The starting design is a nanobody modelled against the ribonuclease P protein component of Limnobacter. Its CDR2 lies across the target's beta strands, with framework residues alongside, while CDR3 reaches toward a basic helical segment.

Target sequence: MAKTDRLMLHALFQDTPPQFGILIPKRLAKRAVDRNALKRLIRNACHDTLGNYQGKFLVRLSKPVKAVGHSDRAAWWTELQQLFSDLARRAPSQR

Starting nanobody: QVQLQESGGGLVQPGGSLRLSCAASGTTISNRSMGWYRQAPGKERELVASILGSHFKFYAESVEGRFTISRDNVKNTLYLQMNSLKPEDTAMYYCRDFETDSWGQGTQVTVSS

Computed backbone of the complex, before any changes:
């Protein structure tokens, strides 16, 4: 498990194509437009950065957010890269 | 207000099986993101299994292949089928609804010969 200020990552490395679960609780992001925007950001980051790993990965929002706008995208992307930063060290050797 | 009540714990020998139940009230659990956690004495509570919507299931490495999370929408109940139990699975098991951050009271699982 890894975490940042607002996100948590659970990783199960296994010999399967990567699958990503994204959990954004309604209590932490009240508006559907914000949840959908954040899901899209996380999905894109998972495909970009985690797509070469094998296994199952769960990314979860762990702190409240009020809005997810265009001006927030770079900060979220940076936090997602921070969240993923230790996976290469933790991953099993490539096959 | 969501209320969760776990049941199905008990004492079992290594290699045995148990099915935990989490009966929910105050909401329907269909398509909700929910999970099972456990806490052994002196340890932090850890995620064991989660179900997100209708298809995505995640398991901790220590239980993958032995435990299965599922739900029954008619009975409004979340399940954890626990097979091939080991002494290291001994813990208090908690049900969690992620949407409201509701927890049950827990049910004890003890795996001992």
């Amino acid at each position: 498990m890894a975490k940042t200020d607002r996100l948590m990552l659970h990783a199960l490395f296994q010999d399967t194509p990567p699958q990503f679960g994204i959990l954004i609780p309604k209590r932490l992001a009240k508006r559907a437009v914000d949840r959908n925007a954040l899901k899209r950001l996380i999905r894109n980051a998972c495909h970009d950065t985690l797509g070469n790993y094998q296994g199952k990965f769960l990314v979860r929002l762990s702190k409240p957010v009020k809005a997810v706008g265009h001006s927030d995208r770079a900060a979220w992307w940076t936090e997602l890269q921070q969240l993923f930063s230790d996976l290469a060290r933790r991953a099993p050797s490539q096959r | 207000q969501v209320q969760l009540q776990e049941s199905g714990g008990g004492l079992v020998q290594p290699g045995g099986s148990l099915r935990l139940s989490c009966a929910a009230s105050g909401t329907t659990i269909s398509n909700r993101s929910m999970g099972w956690y456990r806490q052994a004495p002196g340890k932090e509570r850890e995620l064991v299994a989660s179900i997100l919507g209708s298809h995505f299931k995640f398991y901790a490495e220590s239980v993958e292949g032995r435990f299965t999370i599922s739900r029954d929408n008619v009975k409004n109940t979340l399940y954890l089928q626990m097979n091939s139990l080991k002494p290291e699975d001994t813990a208090m098991y908690y049900c969690r609804d992620f949407e409201t951050d509701s927890w049950g009271q827990g049910t004890q699982v003890t795996v001992s010969s």

Numbering is sequential along each chain and follows no antibody scheme. In CDR2, L52, F56 and F58 cover strand residues that include the target's L12, F20, G21, L23 and L58. Framework L47 meets target H10, and framework E61 and E64 lie against target L12. In CDR3, F98 rests on target L23 and R60, E99 and D101 engage target K26 and R27, and R96 sits near the like charges of target R27 and R60.

All structures and binding changes come from a model's prediction of each variant's interface, not from measurement. Each round mutates the parent sequence, meaning the best design so far.

## Round 1: E99D

With E99D in CDR3, predicted binding is stronger. The glutamate hydrogen bonds to the backbone of target K26. Aspartate keeps that bond, settles against K26 and adds a backbone-to-backbone hydrogen bond with target R27. Being one methylene shorter, it probably draws the loop closer. D99 joins the parent sequence.

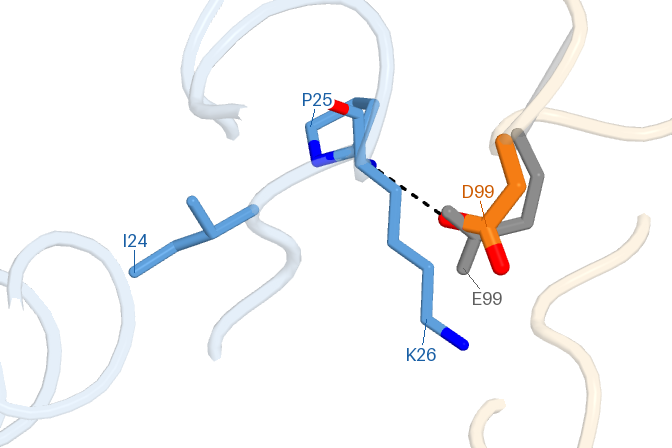
E99D beside target I24, P25 and K26, with the old side chain in gray, the new one in orange and target residues in blue. In every panel, a dashed line is a polar contact in that particular model; only those that persist from model to model count as bonds in the text.

## Round 2: Y59R

The CDR2 mutation Y59R comes out far behind in the prediction. Tyrosine and arginine both only graze target L12, so the contacts do not explain the loss. The ring may help support the binder's own structure, and the parent sequence keeps it.

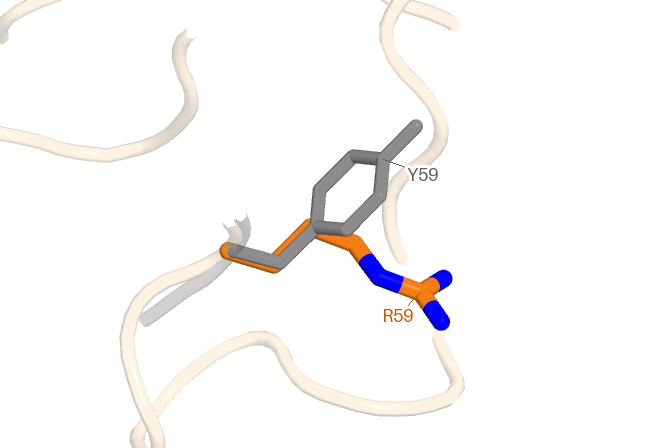
Y59R, with no target residue near enough to be drawn.

## Round 3: F56L

F56L, also in CDR2, is predicted to bind much worse. The phenylalanine lies over target Q19, F20 and G21, whereas the leucine variant cannot be placed reliably. Glycine leaves a strand's backbone exposed, and a flat ring may cover that surface better than a branched side chain can.

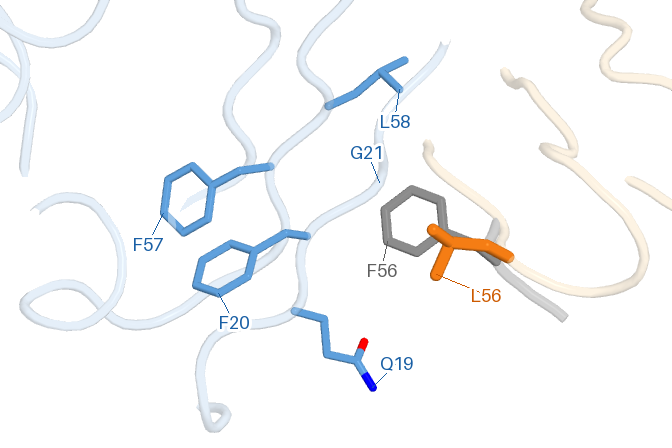
F56L laid onto the parent's pose, with target Q19, F20, G21, F57 and L58.

## Round 4: F98N

In CDR3, F98N underperforms heavily in silico. Phenylalanine spans target L23 and R60, but asparagine reaches only L23. The binder's neighbouring D99 also loses its packing and hydrogen bond with target K26, which suggests that the ring helps position the loop.

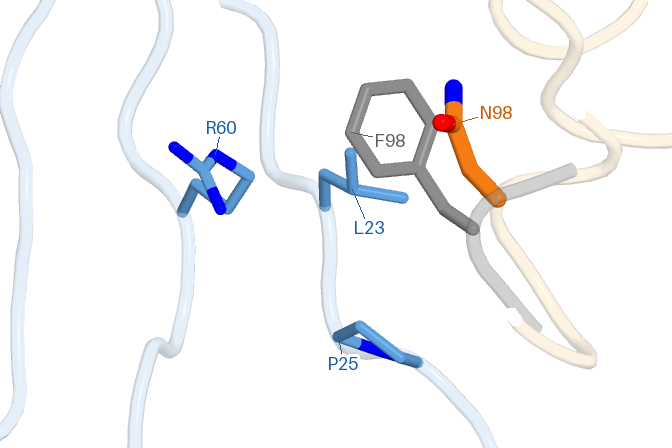
F98N with target L23, P25 and R60.

## Round 5: F56Y

Predicted binding is far weaker with F56Y. Only a hydroxyl is added to the ring that covers target Q19, F20 and G21, yet no dependable pose emerges. The site may lack room for that group, or a partner to repay the cost of burying it. The binder keeps F56.

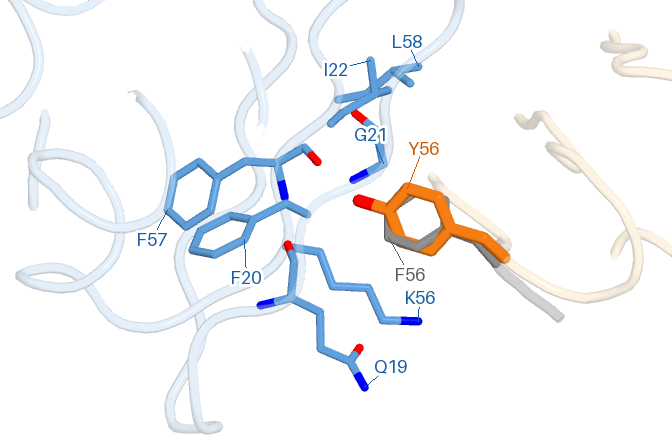
F56Y superimposed on the parent's pose, near target Q19 to I22 and K56 to L58.

## Round 6: D99V

D99V falls far behind the parent sequence in the prediction. Aspartate ties CDR3 to the backbone of target K26 and R27, and with valine the complex becomes uncertain. Both acidic residues tried here bond to K26, so a plausible reading is that this position needs a hydrogen-bonding side chain, which valine lacks.

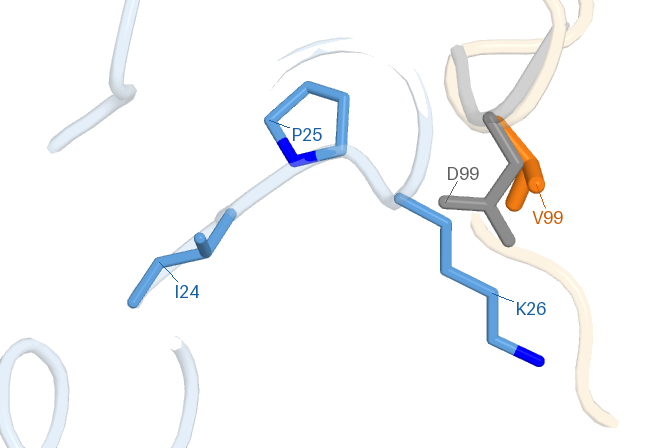
D99V placed on the parent's pose, beside target I24, P25 and K26.

## Round 7: F98Y

F98Y outperforms the parent sequence in silico. Tyrosine rests against target L23 and R60 just as phenylalanine does. Its hydroxyl may suit the polar surroundings of the arginine, although no new bond appears to confirm this. Y98 is carried forward with D99.

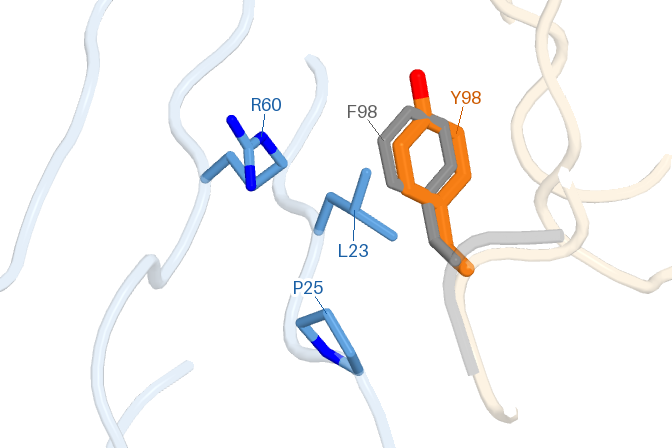
F98Y next to target L23, P25 and R60.

## Round 8: T100S

T100S in CDR3 leaves predicted binding about the same. Either residue only brushes target R27, so threonine's extra methyl group seems to contribute little. The parent sequence retains T100.

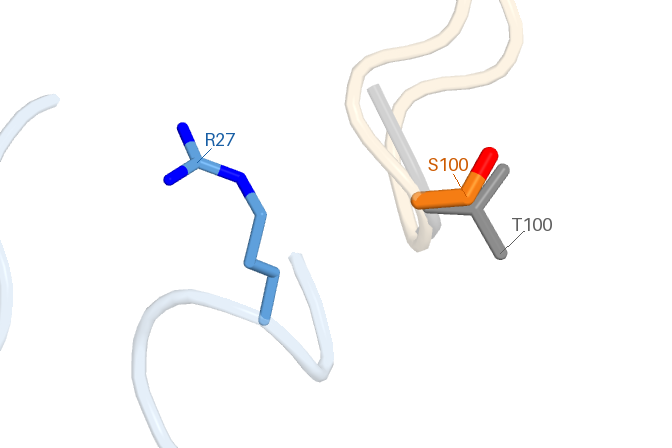
T100S near target R27.

## Round 9: D101Q

The CDR3 variant D101Q is predicted to bind far worse. Aspartate lies against target R27 and forms a salt bridge with it. Neutral glutamine keeps the contact, loses the bridge and also touches target L28, while binder R96 is no longer close to R27. The longer side chain may shift the loop, but these changes come together and none can be singled out as the cause.

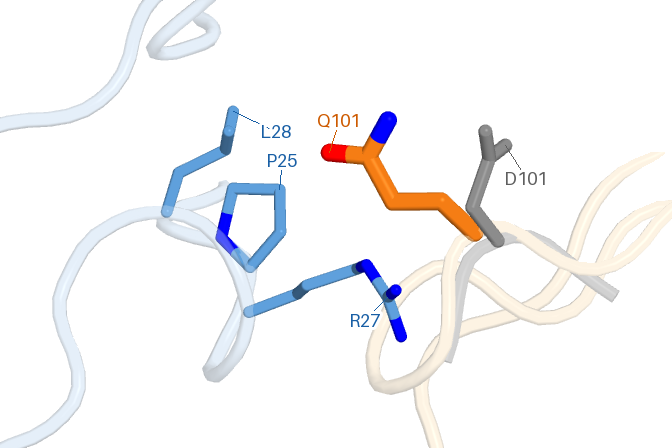
D101Q with target P25, R27 and L28.

## Round 10: D101V

D101V comes out roughly level in the prediction. Valine stays against target R27 without a salt bridge, and binder Y98 gains a backbone hydrogen bond to that arginine. The bridge therefore looks replaceable, and its loss alone is unlikely to explain the glutamine result. Compactness may matter more than charge here. With no gain, D101 stays.

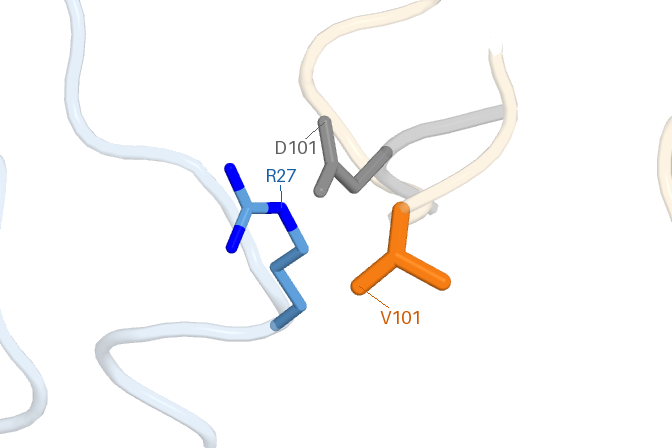
D101V beside target R27.

## Round 11: S33R

With S33R in CDR1, predicted binding is much weaker. Serine makes only glancing contact with target L23, and the arginine variant finds no convincing placement. A long, positive side chain could crowd the interface and repel target R60.

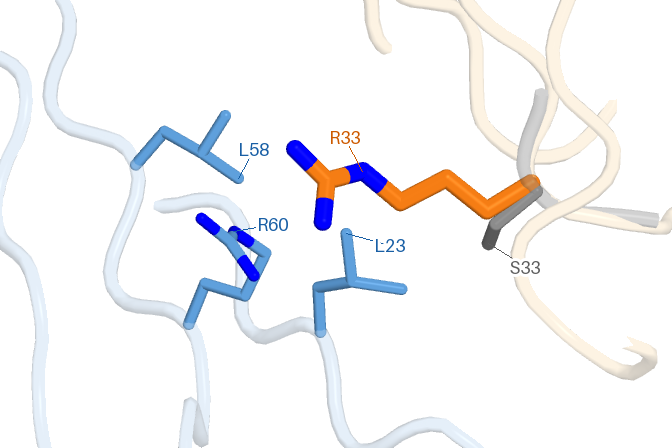
S33R overlaid on the parent's pose, with target L23, L58 and R60.

## Round 12: Y98R

Y98R underperforms by a wide margin in silico. The ring that meets target L23 and R60 is gone, and the model cannot settle on a complex. Arginine probably fits the leucine less well while bringing a like charge toward R60. Together with the asparagine result, this points to an aromatic preference.

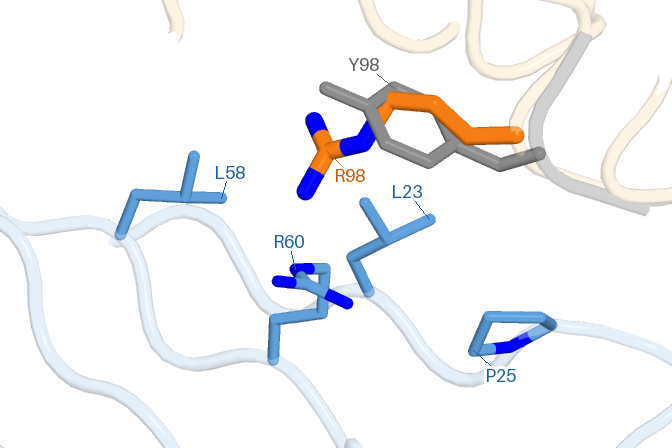
Y98R laid onto the parent's pose, among target L23, P25, L58 and R60.

## Round 13: F58N

Back in CDR2, F58N lands far behind in the prediction. The phenylalanine nestles among target H10, A11, L12, K56 and L58. The variant adopts a different pose, in which asparagine hydrogen bonds to target R73. A small polar residue apparently cannot hold the original, largely nonpolar contact.

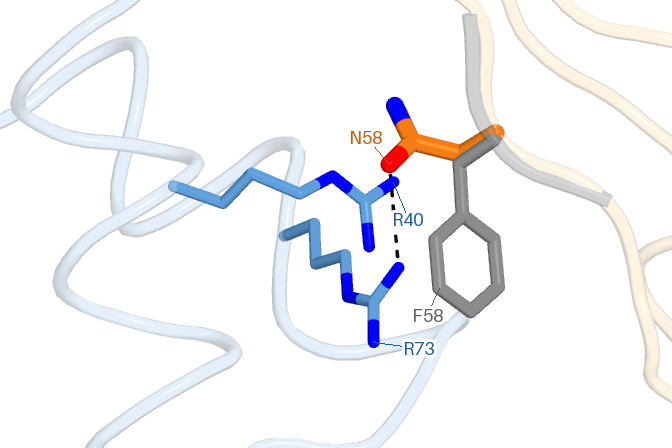
F58N with the parent binder laid onto the new pose, near target R40 and R73.

## Round 14: K57I

The CDR2 mutation K57I is predicted to bind better. The backbone hydrogen bond to target K56 survives, and binder F56 gains contact with target L58. Beta-branched isoleucine favors an extended backbone and may steady the rings on either side of it. Removing a positive charge near a basic target could also help. I57 enters the parent sequence alongside Y98 and D99.

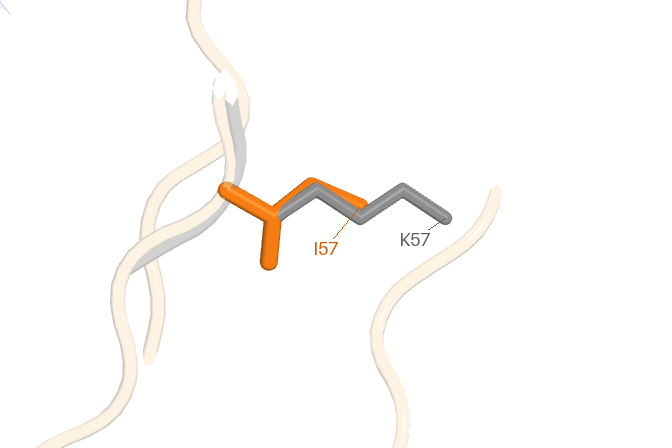
K57I, with no target residue within drawing distance.

## Round 15: S50N

Predicted binding weakens sharply with S50N in CDR2. Serine skims target L58, and asparagine skims both L58 and L23. Such light contacts leave the size of the loss unexplained, though a larger polar group may be awkward to accommodate beside these leucines.

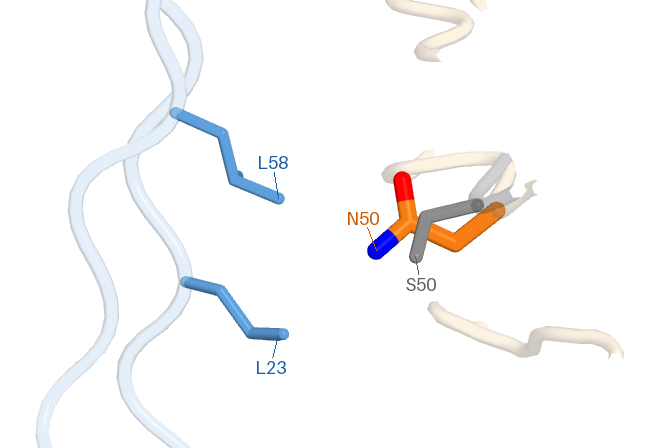
S50N near target L23 and L58.

## Round 16: Y98F

The reversion Y98F comes out behind in the prediction. Both rings contact target L23 and R60, so the contacts again do not reveal what the hydroxyl adds. The preference for tyrosine nevertheless holds with either lysine or isoleucine at binder position 57, and Y98 stays.

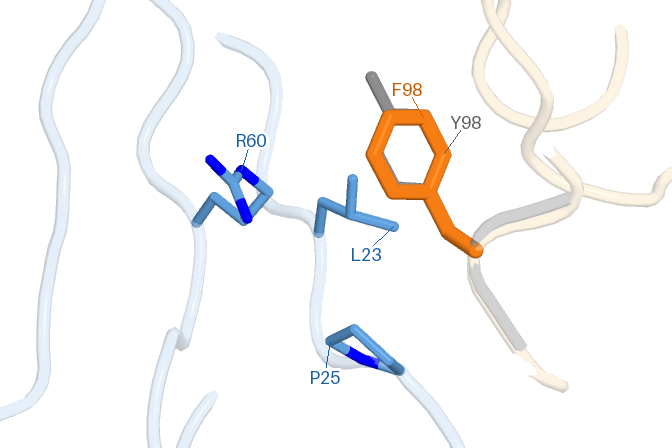
Y98F with target L23, P25 and R60.

## Round 17: F58G

F58G greatly underperforms the parent sequence in silico. Glycine removes the whole side chain that spans from target H10, A11 and L12 to K56 and L58, and no trustworthy pose remains. Lost packing is the likely cause, perhaps compounded by a looser backbone.

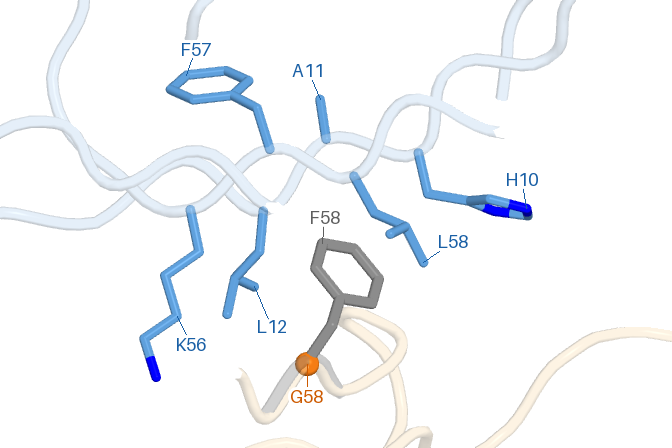
F58G set on the parent's pose, with target H10 to L12 and K56 to L58.

## Round 18: F58V

With F58V, the nanobody is predicted to bind much worse. The pose changes, and valine lies against target H70 and R73 instead of the strands. Hydrophobicity alone seems insufficient, since valine, like asparagine and glycine, lacks the reach and broad face of phenylalanine.

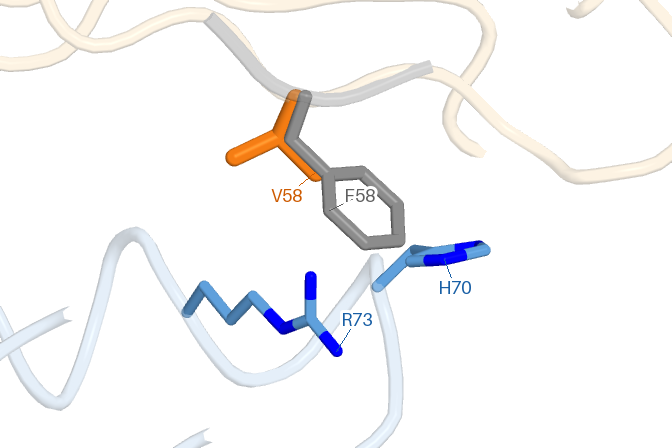
F58V with the parent binder superimposed on the new pose, beside target H70 and R73.

## The final design

The best design carries K57I, F98Y and E99D. It comes out far ahead of the start in the prediction, and its interface is modelled with confidence.

Final nanobody: QVQLQESGGGLVQPGGSLRLSCAASGTTISNRSMGWYRQAPGKERELVASILGSHFIFYAESVEGRFTISRDNVKNTLYLQMNSLKPEDTAMYYCRDYDTDSWGQGTQVTVSS

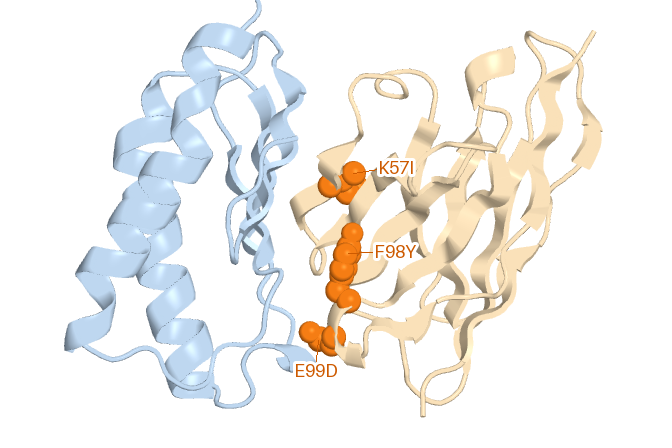
The final complex, with the target in pale blue, the binder in pale orange and the side chains that differ from the start as orange spheres.

## What this target wants

On the target's strands, the predictions favor phenylalanine at binder positions 56 and 58. Every replacement tried at either position loses the modelled pose, even tyrosine at 56. Between them, isoleucine is preferred to lysine at 57, where the bond to the target runs through the backbone. Binder L47, L52, E61 and E64 also contact the strands, but their preferences are untested.

In CDR3, the predictions favor an aromatic ring at 98, preferably tyrosine, against target L23 and R60, and a short aspartate at 99 to meet the backbone of target K26 and R27. Binder position 100 accepts threonine or serine, and 101 accepts compact aspartate or valine.

The changes to avoid in the binder are arginine at 33, 59 or 98, asparagine at 50 or 98, valine at 99 and glutamine at 101. Light contact does not make a position free to change, since the mutations at 33, 50 and 59 all sharply weaken predicted binding.